Student: An arginine on a helix marks this site, with strands and acidic loops nearby. The target is an RNA-binding protein from Bacilli: MKTHYLKIAPIFYRDVVSGKKKFEIRVNDRNFLEGDHLILHEYENGEYTGNEVEVLVTYIPDFPLPDDYVVMGIELYKEESQ

The starting antibody Fv is: VH: QVQLQESGPGLVAPSQSLSITCTVSGFSLIIYVVNWVRQPPGKGLEWLGMIGYGDNTKYNSALKSRLSISKDNSKSQVFLKMNSLHTDDTARYYCARQYAGSMDYWGQGTTVTVSS VL: DIVLTQSPASLSASVGETVTITCRASGNIDNYLAWYQQKQGKSPQLLVYYASTLADGVPSRFSGSGSGTQYSLKINSLQPDDFGSYYCQHAYGIITFGGGTKLEIK

Tutor: Every structure and outcome here is a prediction, with no binding measurements behind it. Numbering runs sequentially along each chain. Binder residues are marked heavy or light, and the rest, like that arginine, R14, are the target's.

Student: What do heavy K58→N, heavy Q98→H and light Y50→E do?

Tutor: The variant is predicted to bind more weakly. In the incumbent, our best design so far, heavy K58 rests against T49, heavy Q98 hydrogen-bonds to E52 and the G50 backbone, and light Y50 covers R14, V17 and S18. Glutamate may cover that helix poorly, but the new pose is too uncertain to tell.

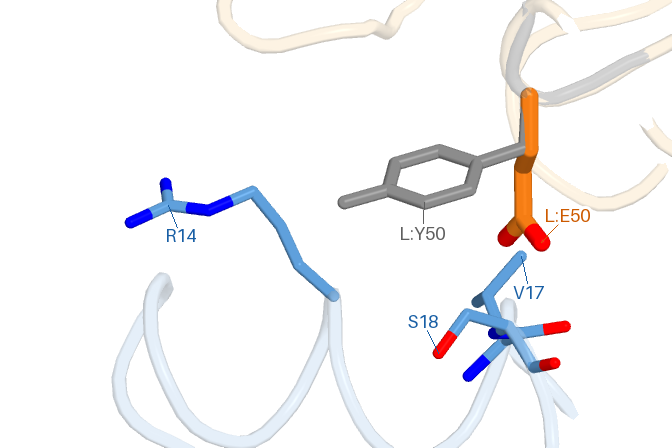
Light Y50→E is laid onto the earlier pose near R14, V17 and S18, with the old side chain gray, the new orange and target residues blue. Throughout, dashed lines are the polar contacts of just the one model drawn; only those that persist from model to model count as bonds in the text.

Student: And heavy G26→H, M50→T and Q98→N?

Tutor: This is a poorer predicted binder, with no reliable pose. Heavy G26 only grazes E79 in the incumbent, while heavy M50 and Q98 both reach G50. Shorter side chains might fall short of that loop.

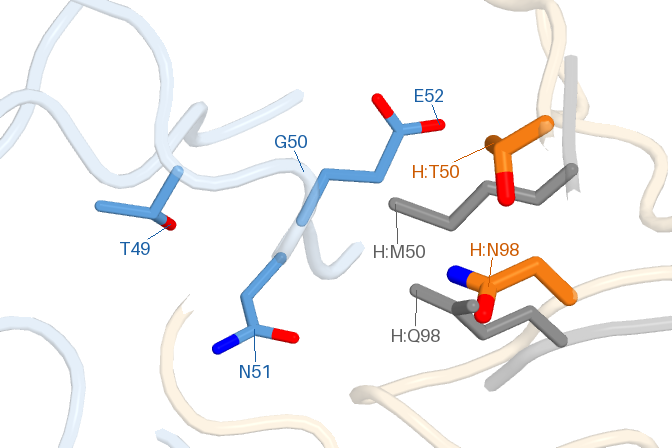
Heavy Q98→N and M50→T are shown with target residues T49, G50, N51 and E52.

Student: What about light Y32→Q with light G93→Y?

Tutor: That pair is predicted to bind more tightly and becomes the incumbent. Light Q32 keeps R14 but loses Y13 and the hydrogen bond to E42. In CDR-L3, where glycine hardly reaches T49, light Y93 lies against E47 and T49 and hydrogen-bonds to the backbones of E44 and T49. That added grip probably outweighs the loss.

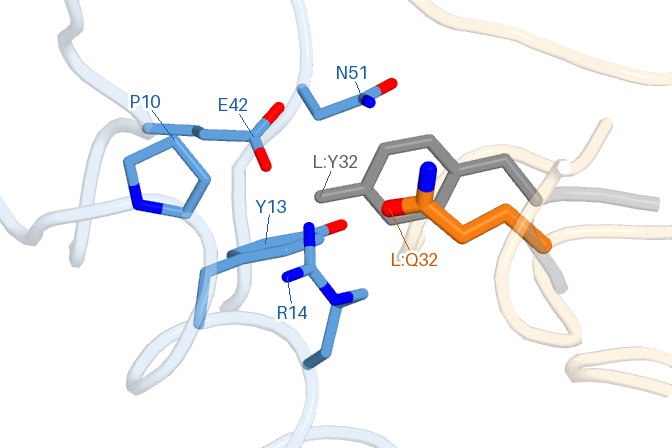
Light Y32→Q is shown with target residues Y13, R14 and E42.

Student: Suppose we take heavy Y53→H, Y99→R and Y105→L.

Tutor: The result is a far poorer predicted binder whose placement is uncertain. It gives up the ring of heavy Y53, against Y5 and H41, and that of heavy Y99, against V53, Y77 and K78. Heavy Y105 only skims E80, so the other losses seem likelier causes.

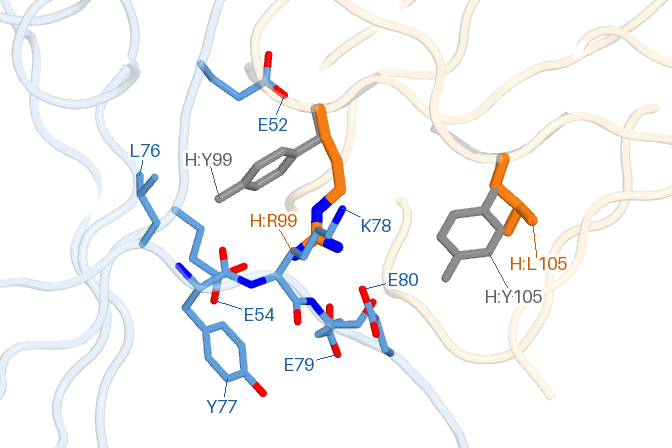
Heavy Y99→R and Y105→L are laid onto the earlier pose near Y77, K78 and E80.

Student: What happens with light Q32→Y alone?

Tutor: It is predicted to bind more tightly and is kept. The restored CDR-L1 tyrosine meets Y13 as well as R14 and hydrogen-bonds to R14 and E42, plausibly because it offers both a broad ring and a hydroxyl. The incumbent now differs from the start only by light Y93, so that edit earns credit too.

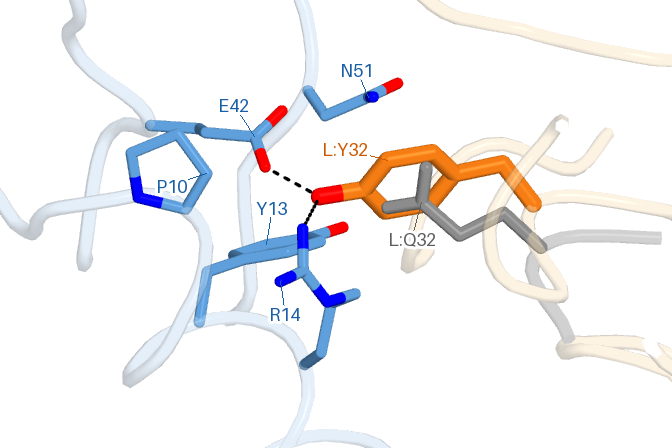
Light Q32→Y is shown with target residues Y13, R14 and E42.

Student: How do heavy R97→P, heavy D104→F and light Y93→D fare?

Tutor: They make a much poorer predicted binder, without a dependable pose. Heavy R97's hydrogen bond to the E79 backbone and heavy D104's salt bridge to K78 both need the replaced side chains. Light D93 also swaps a ring for a negative charge where E44 and E47 could repel it.

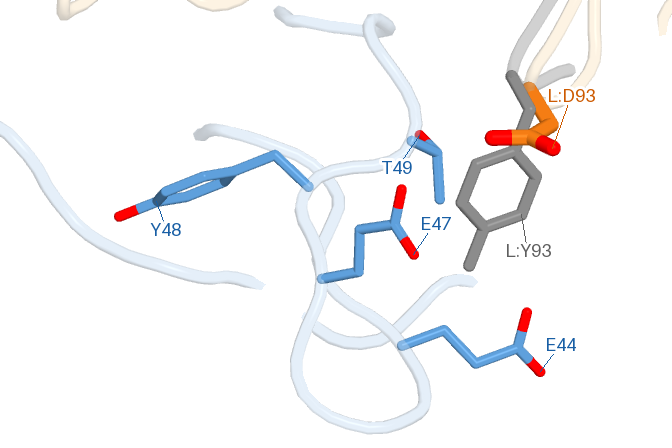
Light Y93→D is shown with target residues E44, E47 and T49.

Student: And heavy I31→E with light D30→Y?

Tutor: This variant is predicted to bind more weakly. Heavy residue 31 trades I39 for Y5 and brings its charge near E54, while neighboring heavy Y32 loses E79. Light Y30 still touches R14 but cannot complement its charge. Either edit could be responsible.

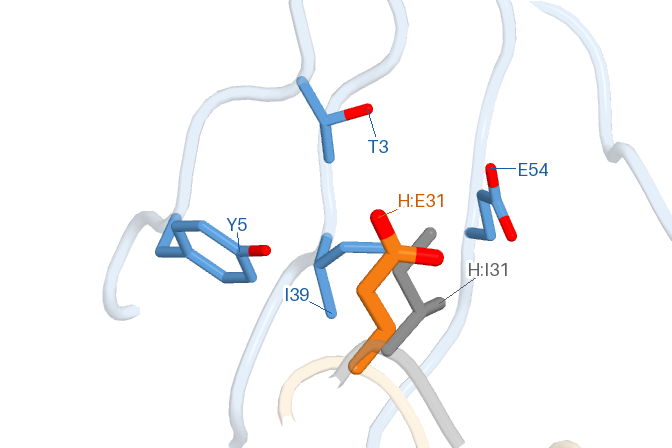
Heavy I31→E is shown with target residues Y5, I39 and E54.

Student: What of light Y32→A and Y92→W?

Tutor: Together they are predicted to bind far more weakly, and the pose is unresolved. Alanine cannot match light Y32's reach to Y13, R14 and E42. Light Y92 touches E42 and T49 and hydrogen-bonds to E44, a fit that bulkier tryptophan may spoil.

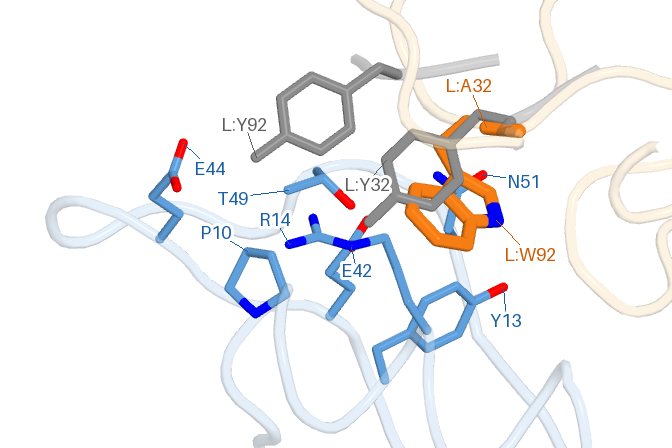
Light Y92→W and Y32→A are laid onto the earlier pose near Y13, R14, E42 and E44.

Student: Where do heavy F27→Y and light Y49→R lead?

Tutor: To a far poorer predicted binder. Heavy residue 27 only brushes E79 either way. Light Y49, in the framework, leans on V17, whereas arginine finds no lasting partner. The pose moves, and heavy Y32 loses E54 and E79. A charge probably suits the nonpolar valine badly.

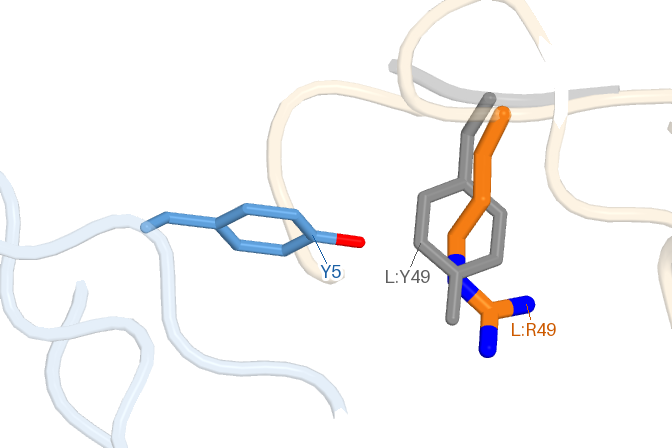
Light Y49→R is shown with target Y5, the old binder laid onto the new pose.

Student: How about heavy F27→H, heavy Y105→T and light Y93→N?

Tutor: That variant is predicted to bind much more weakly. Heavy H27 gains E79 and heavy T105 hydrogen-bonds to S81, but light N93 retains only a faint touch on T49, and heavy Y32 loses E54 and E79. Contacts near the target's tail apparently cannot make up for those losses.

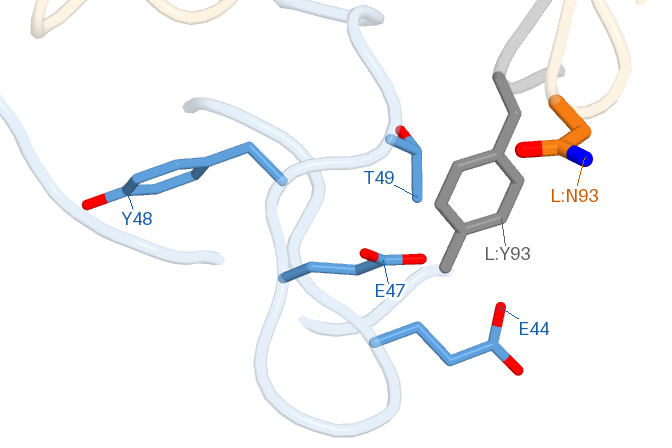
Light Y93→N is shown with target residues E44, E47 and T49.

Student: What comes of heavy I31→E, heavy G101→S and light Y50→F?

Tutor: A better predicted binder, and all three edits carry forward. In CDR-H3, heavy S101 hydrogen-bonds to Y13 and N51, which glycine scarcely touches. Light F50 keeps R14, V17 and S18, suggesting the hydroxyl is dispensable. Heavy E31 keeps I39 and hydrogen-bonds to T3, though it remains near E54. Serine is a plausible source of the gain, but no edit is isolated, and heavy E31 also appears in a poorer variant.

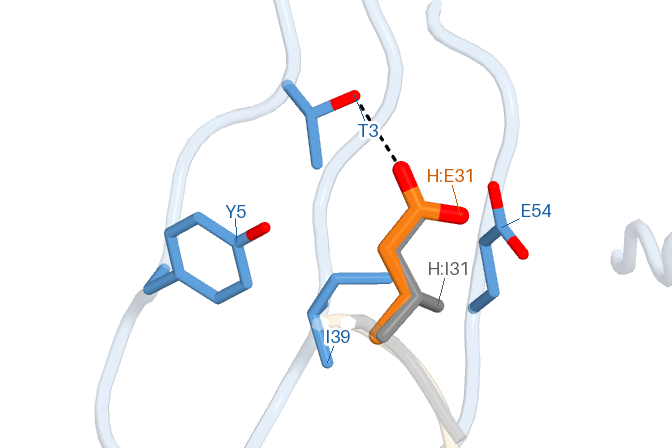
Heavy I31→E is shown with target residues T3, I39 and E54.

Student: And heavy V33→T with N56→V?

Tutor: These are predicted to bind more tightly and join the incumbent. In CDR-H1, threonine keeps valine's shape and backbone bond to E52, adding hydrogen bonds to E52 and the G50 backbone. That seems apt for a polar patch. Heavy V56, like the asparagine, makes only glancing contact around Y48. Meanwhile heavy E31 switches its hydrogen bond to Y5 and clears E54, and heavy R97 forms a salt bridge with E79.

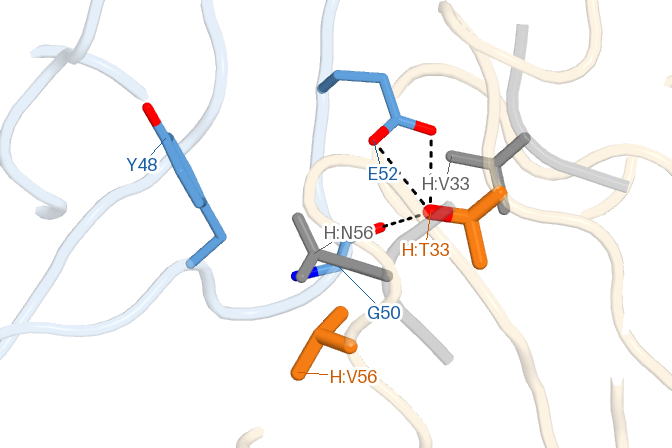
Heavy V33→T and N56→V are shown with target residues Y48, G50 and E52.

Student: What do light Y32→R and I95→W give?

Tutor: A far poorer predicted binder. The pose changes, taking light residue 32 from Y13, R14 and E42 over to Y5 and H41. Light W95 just grazes E52, where isoleucine has no steady contact. Repulsion from R14 or the added bulk could explain the move.

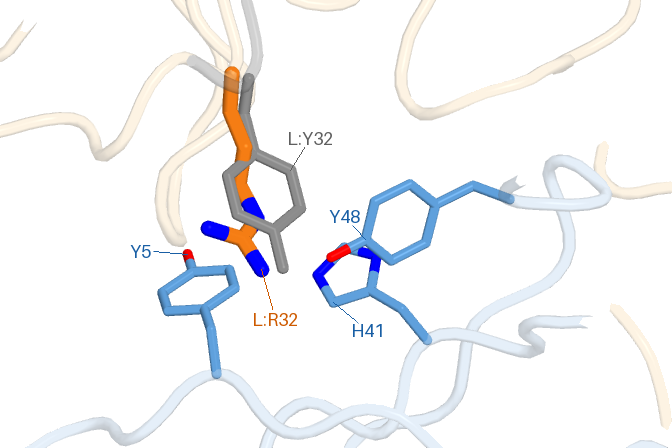
Light Y32→R is shown with target Y5 and H41, the old binder laid onto the new pose.

Student: What about heavy Y32→V, Q98→N and Y105→H?

Tutor: The variant is predicted to bind far more weakly. Valine cannot make heavy Y32's hydrogen bond to E54, and heavy Y99 loses E54 too. Heavy N98 bonds to E52 in place of G50 and N51, while heavy residue 105 stays peripheral. Losing hold of E54 may be the main cost.

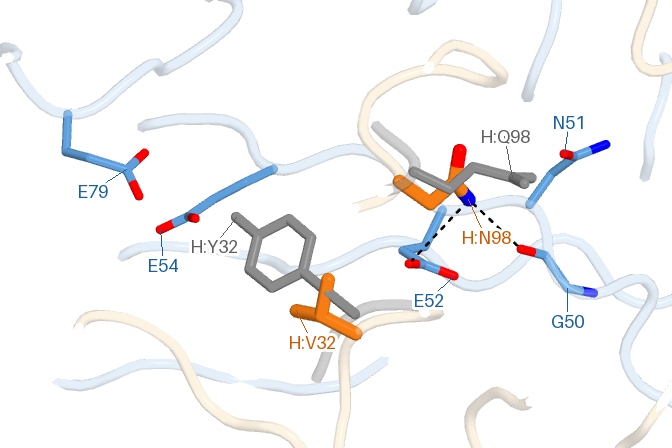
Heavy Q98→N and Y32→V are shown with target residues G50, N51, E52 and E54.

Student: And heavy G54→E with Q98→S?

Tutor: Predicted binding is about the same, so the incumbent stays. Heavy S98 gives up the hydrogen bonds to G50 and N51, while heavy E54 reaches Y48, which glycine does not. Either the effects cancel, or heavy Q98 matters less than its contacts suggest.

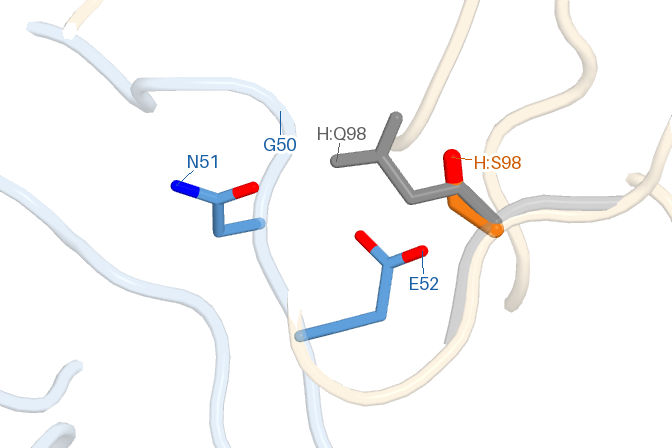
Heavy Q98→S is shown with target residues G50, N51 and E52.

Student: Which design comes out best?

Tutor: The one carrying heavy I31→E, V33→T, N56→V and G101→S with light Y50→F and G93→Y. It is a far better predicted binder than the start, with a confidently modelled interface: VH: QVQLQESGPGLVAPSQSLSITCTVSGFSLIEYTVNWVRQPPGKGLEWLGMIGYGDVTKYNSALKSRLSISKDNSKSQVFLKMNSLHTDDTARYYCARQYASSMDYWGQGTTVTVSS VL: DIVLTQSPASLSASVGETVTITCRASGNIDNYLAWYQQKQGKSPQLLVYFASTLADGVPSRFSGSGSGTQYSLKINSLQPDDFGSYYCQHAYYIITFGGGTKLEIK

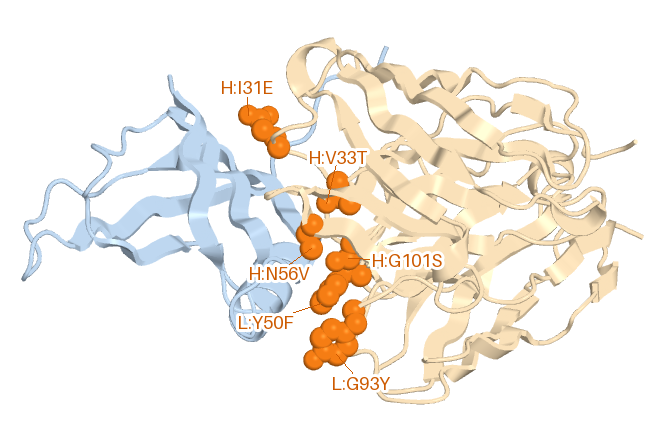
The final complex has the target pale blue, the binder pale orange and the changed side chains as orange spheres.

Student: So what does this target want?

Tutor: The predictions favor aromatic rings against the helix bearing Y13, R14 and V17: tyrosine at light 32 and 49, and phenylalanine or tyrosine at light 50, with light D30 opposite R14's charge. Around G50, N51 and E52, they favor small hydroxyl side chains at heavy 33 and 101, beside heavy A100's backbone bond. They keep heavy Y32 on E54, heavy Y53 on Y5 and H41, heavy Y99 along V53 to Y77, and heavy R97 near E79. Tyrosine also beats glycine at light 93, although the final model's main contacts no longer include it.

Most edits come in groups, so the cautions are inferences: avoid arginine at light 32 or 49, avoid shrinking the contacting rings, and do not trade central contacts for ones at the target's tail.